The starting design was a 122-residue nanobody directed at a DUF4258 domain-containing protein from Entotheonella. Both chains are numbered sequentially, without antibody numbering.

Target sequence: MQWPDWWEWELEISPHVEKRMGDRDFTEIDLRTMLENADAYRTDVVEGRWLIETQHRRNRWHVIVEPDPVESLLVVITAYPVDR

Starting nanobody: QVQLVESGGGSVQAGGSLRLSCAASGSVFRINNAGWYRQAPGKQRELVAAIFGPDYTDYADFVKGRFTISRDNAKNTVYLQMNSLKPEDTAVYYCKAVVYLSSGGGDPGSYWGQGTQVTVSS

The two are predicted to dock like this:
């Protein structure tokens, strides 16, 4: 799979995601592993945001990211498990 | 074939309320992420509100506090509750959603609805 240039940018983890890490029992290492092992990416409902399809603990997960070309950062907006 | 169908539009006096619905039809397993957009005559279509996953919501500055986006997964429906409506909210409102199909096998697709008119009189 060929990823866009912004895939290589430095991650910025939002305060929302930091809170969800505690609530949903996953770590920053888990998040980075999910991104490294992602299966697919596509545009989402808001321009400039992308839906990243991945897995964590044998469940399907989505990670929503927004590239910030001004700061050259890949902002993680949210991450959640997908119900079956 | 997936279709998003908006409803709940209509005419209301300033200060009133409306609730818009966006229901997915066809072989839809689930609405994943959704957004509401609006377009007034002579203007560009603009984001009003979006919902990502179970609990992340985002609102345009002009509507924050008056409108609430929500989702009912059991009904494959997204809502926009609009309170304290102003004449400048007059527009056609569109929903956009990423959906998974019941038949499986395909990637999730992004779809637009046909729109519902909201008219707010002073």
């Amino acid at each position: 799979m060929q990823w866009p240039d912004w895939w290589e940018w430095e991650l910025e983890i939002s305060p929302h995601v930091e809170k969800r890490m505690g609530d949903r029992d996953f770590t920053e290492i888990d998040l980075r592993t999910m991104l490294e092992n992602a299966d697919a990416y596509r545009t989402d409902v808001v321009e400039g945001r992308w839906l990243i399809e991945t897995q964590h603990r044998r469940n399907r997960w989505h990670v929503i990211v927004e590239p910030d070309p001004v700061e050259s950062l890949l902002v993680v907006i949210t991450a959640y498990p997908v119900d079956r | 074939q997936v279709q998003l169908v908006e409803s709940g539009g209509g005419s209301v006096q300033a200060g009133g309320s409306l609730r818009l619905s966006c229901a997915a039809s066809g072989s839809v397993f689930r609405i994943n992420n959704a957004g509401w957009y609006r377009q007034a005559p002579g203007k560009q279509r603009e984001l009003v509100a979006a919902i990502f996953g179970p609990d992340y919501t985002d609102y345009a500055d002009f509507v924050k506090g008056r409108f609430t986006i929500s989702r009912d997964n059991a009904k494959n429906t997204v809502y926009l509750q609009m309170n304290s409506l102003k004449p400048e909210d007059t527009a056609v409102y569109y929903c956009k959603a990423v959906v998974y199909l019941s038949s499986g096998g395909g990637d999730p697709g992004s779809y637009w609805g046909q729109g519902t008119q909201v008219t707010v009189s002073s």

The nanobody sat across several target strands and the loop bearing D44, V45 and V46. Its CDR1 reached target H62, Y80 and the C-terminus, its CDR2 spanned that loop and target H16, I77 and T78, and its CDR3 met target R42, V45 and H62. All structures and outcomes described here were computed, not measured. Each mutant was compared with the parent sequence, meaning the best design up to that point.

## Mutant 1: V98Y

For V98Y, the predicted outcome was no change in affinity. The CDR3 valine had only grazed target D44, V45 and L51, whereas tyrosine packed against R42, D44 and L51. Binder F52 meanwhile lost its packing on D44, which may have offset the gain.

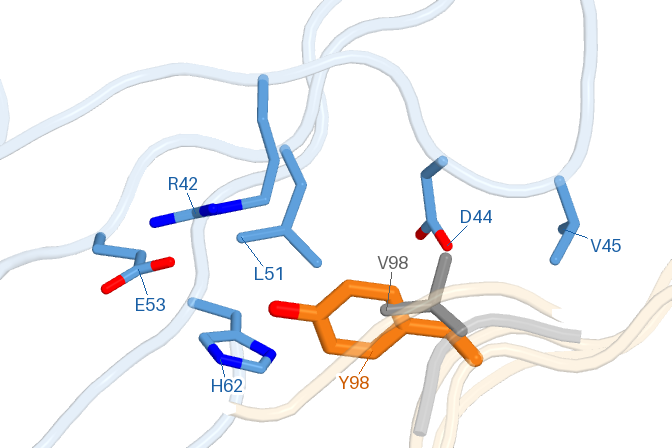
V98Y near target R42, D44 and L51, with the old side chain gray, the new one orange and target residues blue. The close-ups each come from a single predicted structure, whose polar contacts are dashed; the text goes by what most predictions agree on, which may be fewer bonds.

## Mutant 2: F29I

With F29I, the nanobody was predicted to bind as tightly as the parent sequence. The CDR1 phenylalanine had rested on target R84, while isoleucine made no lasting contact, suggesting that this packing contributed little.

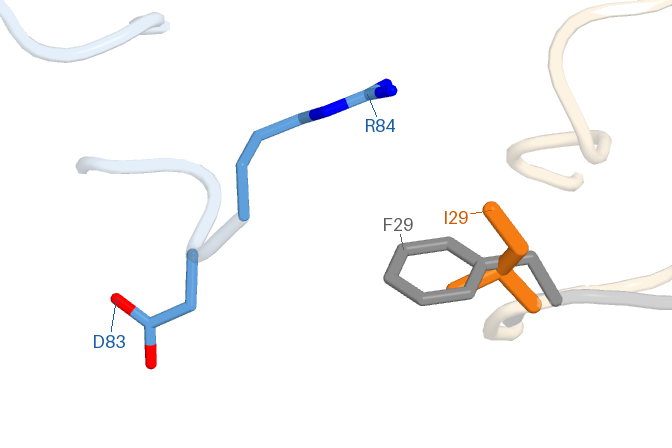
F29I beside target D83 and R84.

## Mutant 3: N33D

N33D behaved in the prediction as an improved binder and became the parent sequence. In CDR1, aspartate kept the asparagine's hydrogen bond to target Y80 and its packing on D44 and V45, but replaced the hydrogen bond to D44 with a nearby like charge, normally a penalty. Elsewhere, binder R30 gained packing on target V82, and binder Y100 a hydrogen bond to E53. These may have compensated, but the local contacts did not explain the gain.

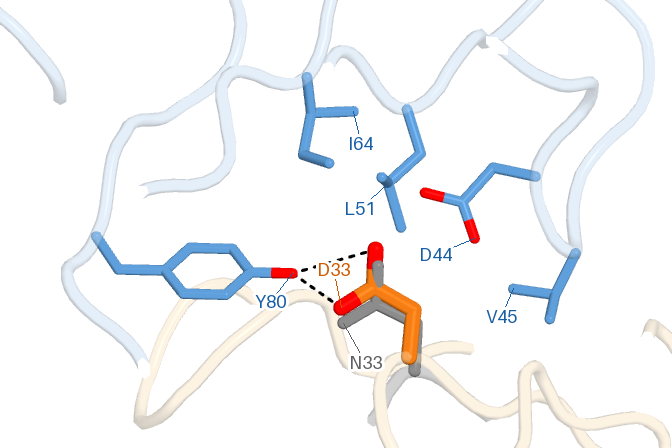
N33D among target D44, V45 and Y80.

## Mutant 4: F52L

Predicted affinity was essentially unchanged by F52L. The CDR2 phenylalanine had packed against target D44, V45, V46, R49 and I64, a patch that the smaller leucine only brushed. Binder N32 lost its hydrogen bonds, while binder Y100 gained packing on target R60 and V82, perhaps making up the difference.

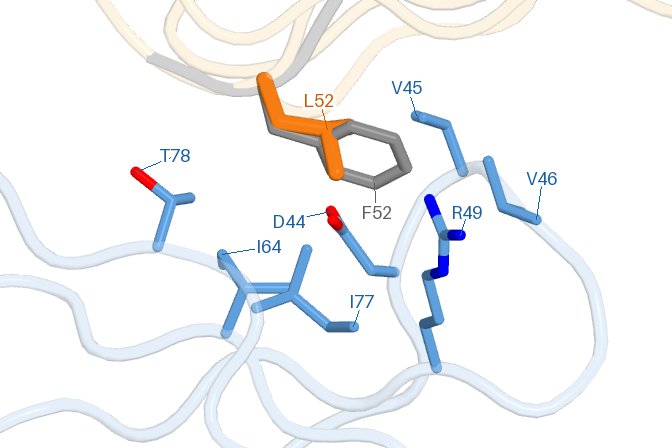
F52L facing target D44, V45, V46, R49 and I64.

## Mutant 5: F52Y

F52Y was predicted to bind more loosely than the parent sequence. Tyrosine formed hydrogen bonds to target D44 and R49 but gave up packing on V45 and V46, and binder D33 no longer packed on D44. The added hydroxyl probably fitted poorly in this partly hydrophobic site, despite finding partners.

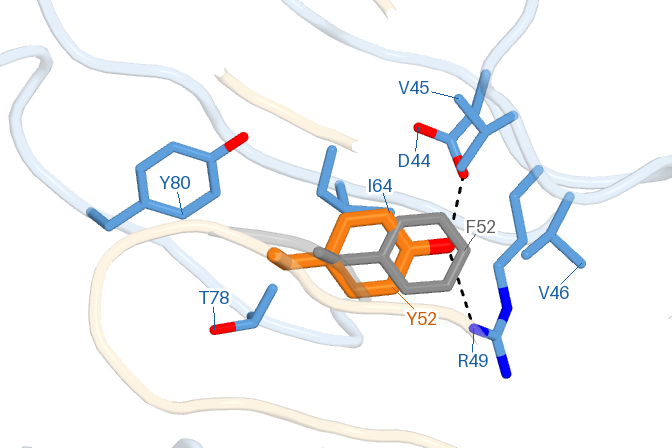
F52Y with target D44, R49, I64 and Y80.

## Mutant 6: P108A

P108A was modelled as equivalent to the parent sequence. The CDR3 proline had packed on target R42, which alanine scarcely reached. Neither that contact nor the ring's rigidity appeared essential.

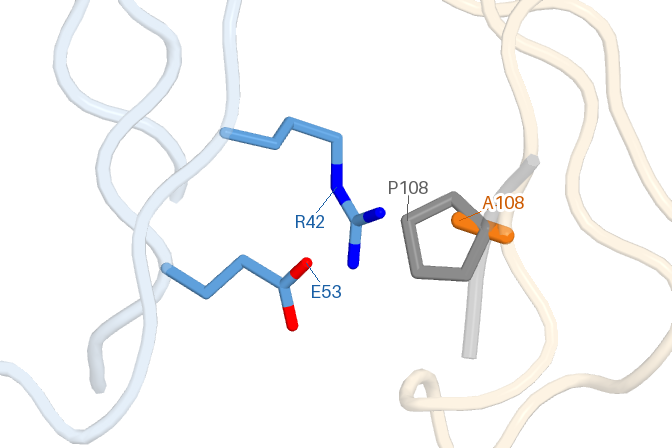
P108A near target R42 and E53.

## Mutant 7: F29I

For F29I, now combined with D33, the predicted outcome was no change in affinity. Isoleucine only skimmed target R84, where phenylalanine had packed. Hydrogen bonds from binder N32 to target H62 and Y80, and from binder Y100 to E53, also disappeared without evident cost.

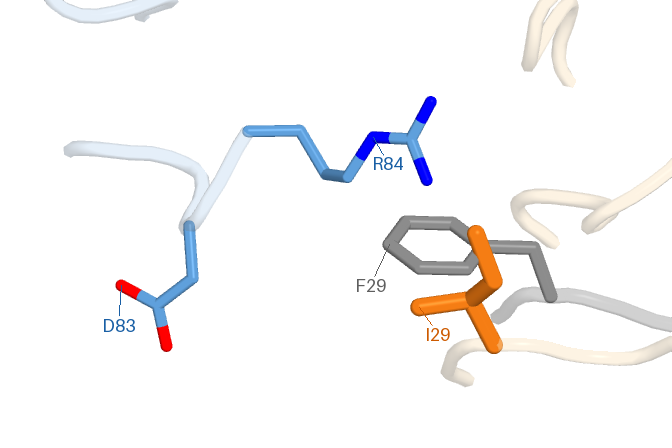
F29I next to target D83 and R84.

## Mutant 8: F52W

F52W gave a looser predicted binder than the parent sequence. Tryptophan retained the phenylalanine's contacts, extended to target T78 and Y80, and hydrogen-bonded to D44. However, binder D33 lost its packing on D44, and binder D55 lost a salt bridge to target R24. The larger ring may have displaced its neighbors.

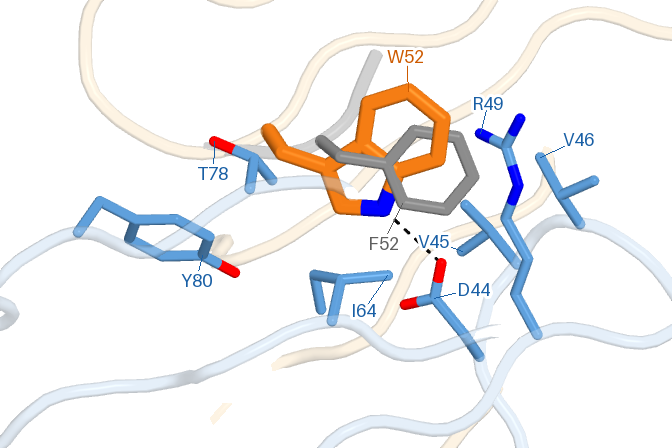
F52W against target D44, V45, V46, T78 and Y80.

## Mutant 9: A34P

A34P behaved in the prediction as a severely compromised binder. The CDR1 alanine had lightly touched target V45, but the mutant could not be placed reliably on the target. Proline lacks a backbone NH and may have distorted the strand supporting this loop.

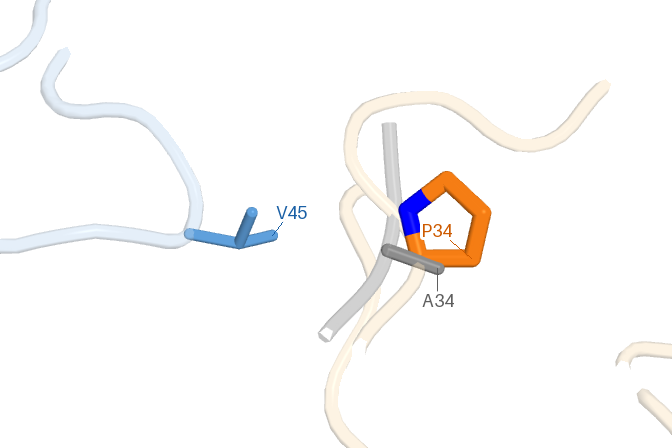
A34P near target V45, overlaid on the parent's pose.

## Mutant 10: G35K

The predicted outcome of G35K was a large loss of affinity. This CDR1 glycine had lain just within reach of target V45, and with lysine no dependable binding geometry emerged. There was probably no room for a long, charged side chain.

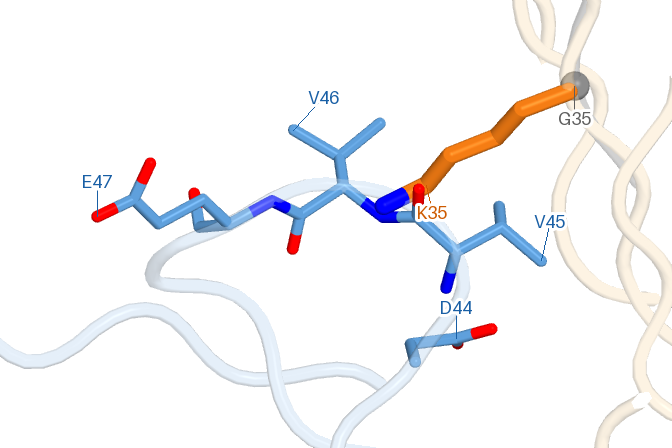
G35K by target D44, V45, V46 and E47, overlaid on the parent's pose.

## Mutant 11: D33F

With D33F, the nanobody was predicted to bind less tightly than the parent sequence. Phenylalanine packed on target V45 and V46 but lost the aspartate's contact with D44 and hydrogen bond to Y80. Neighboring binder N32 also lost its hydrogen bonds to H62 and Y80. A small polar residue seemed better suited here, even at the price of a like charge.

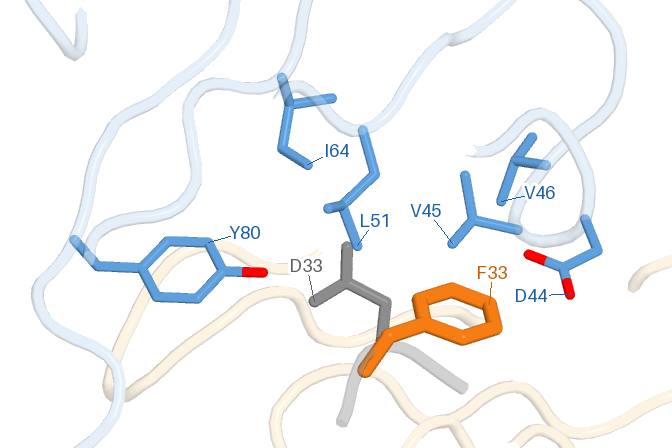
D33F among target D44, V45, V46 and Y80.

## Mutant 12: R30V

R30V behaved in the model much like the parent sequence. The CDR1 arginine had packed on target V82, whereas valine made only glancing contact. Binder N32 switched from hydrogen bonding to packing against target H62 and Y80. Neither the length nor the charge of arginine seemed necessary.

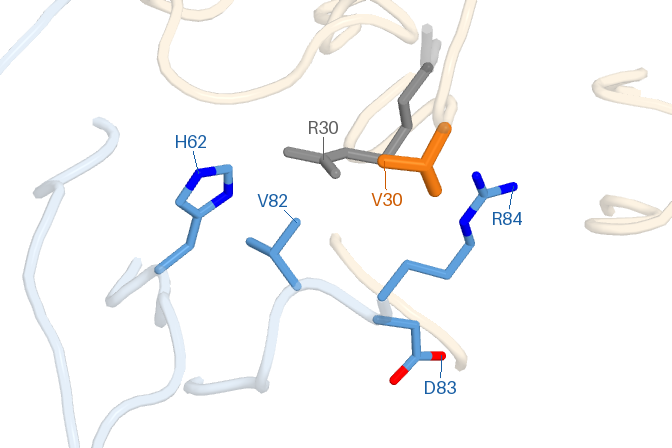
R30V near target V82, D83 and R84.

## Mutant 13: F29K

For F29K, no change in affinity was predicted. Lysine packed on target R84 as phenylalanine had, despite bringing a positive charge toward an arginine. This peripheral site was probably exposed enough to accept either.

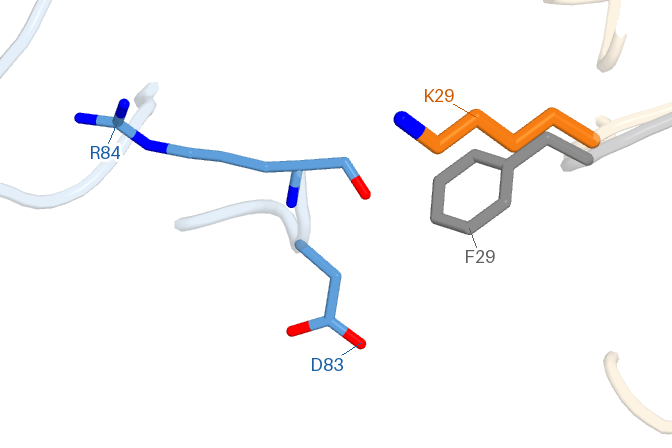
F29K beside target D83 and R84.

## Mutant 14: V98I

V98I was predicted to bind more tightly and became the parent sequence. Valine had only grazed target residues 42 to 45 and L51, while isoleucine packed against D44 and V45. Its extra carbon probably filled a small gap without disturbing other contacts, whereas the bulkier tyrosine had brought no net gain in the starting design.

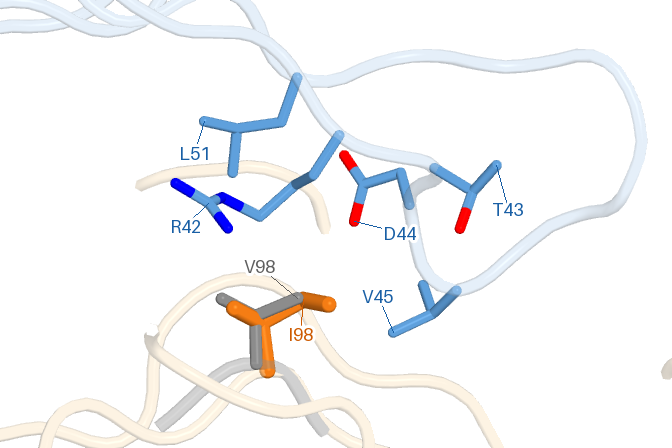
V98I with target R42, D44, V45 and L51.

## Mutant 15: G35Y

G35Y was modelled as a greatly weakened binder, with no trustworthy placement on the target. Glycine had sat at the edge of target V45. Since an aromatic ring fared as badly as lysine, bulk was a likelier cause than charge.

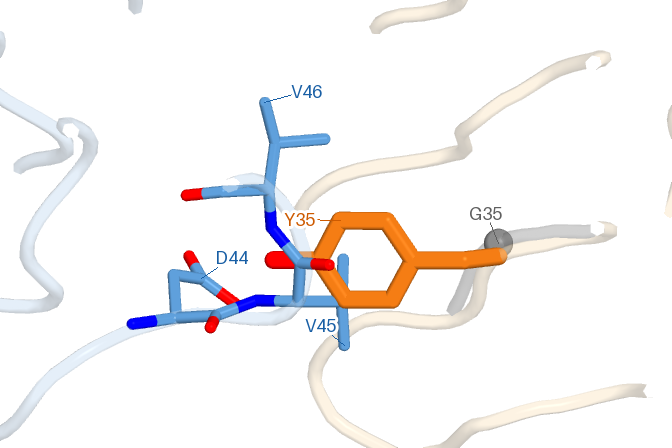
G35Y by target D44, V45 and V46, overlaid on the parent's pose.

## Mutant 16: Y100F

Y100F left predicted affinity about the same. Removing the hydroxyl from this CDR3 residue eliminated hydrogen bonds to target E53 and H62, but the ring still packed on H62. Those bonds apparently added little, perhaps because water could replace them.

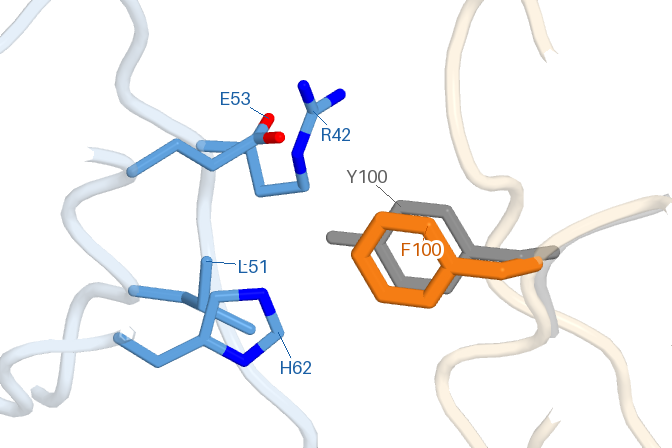
Y100F near target E53 and H62.

## Mutant 17: F52W

F52W, now combined with I98, was predicted to bind more loosely than the parent sequence. Tryptophan hydrogen-bonded to target D44 and reached T78, but both it and binder I98 lost packing on D44. Binder D107 also came close to the like-charged target E53. Crowding was again a plausible explanation.

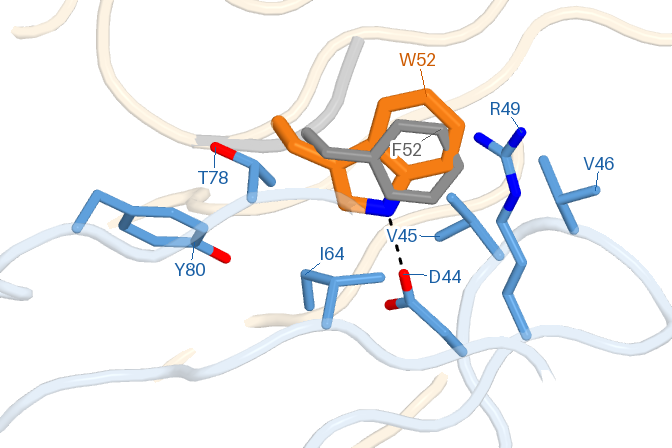
F52W facing target D44, V45, V46, R49 and T78.

## What the predictions favored

The best design carried the substitutions N33D and V98I and was predicted, with a confidently modelled interface, to bind far better than the starting nanobody.

Final nanobody: QVQLVESGGGSVQAGGSLRLSCAASGSVFRINDAGWYRQAPGKQRELVAAIFGPDYTDYADFVKGRFTISRDNAKNTVYLQMNSLKPEDTAVYYCKAIVYLSSGGGDPGSYWGQGTQVTVSS

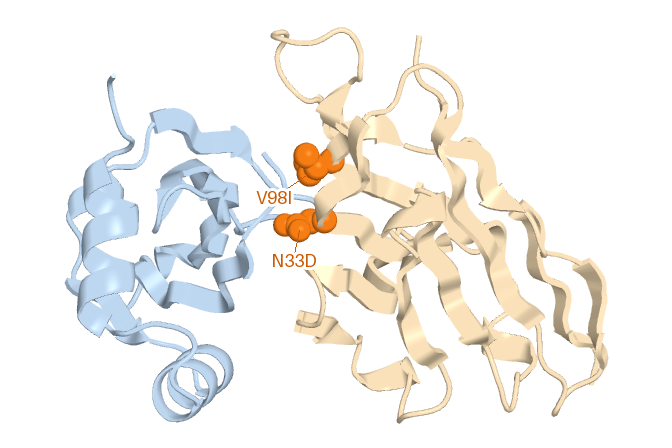
The final complex, with the target pale blue, the binder pale orange and the substituted side chains as orange spheres.

The interface centered on target D44, V45 and V46, enclosed by binder positions 33, 52 and 98. The predictions favored a small polar aspartate at 33, able to hydrogen-bond to target Y80, and a medium-sized aliphatic isoleucine at 98. At 52 they favored a moderate, purely hydrophobic side chain, either phenylalanine or leucine.

Around this core, binder Y37 bonded to the backbone of target V45, L47 packed on V46, Y56 lay against H16, I77 and T78, and D58 formed a salt bridge with R49, although none was tested by substitution. Binder positions 29, 30 and 108 tolerated the changes tried, and position 100 did not need its hydroxyl.

The predictions argued against tyrosine or tryptophan at 52, phenylalanine at 33 and, most strongly, proline at 34 or a large side chain in place of G35. A snug fit around the target loop appeared to matter more than additional hydrogen bonds.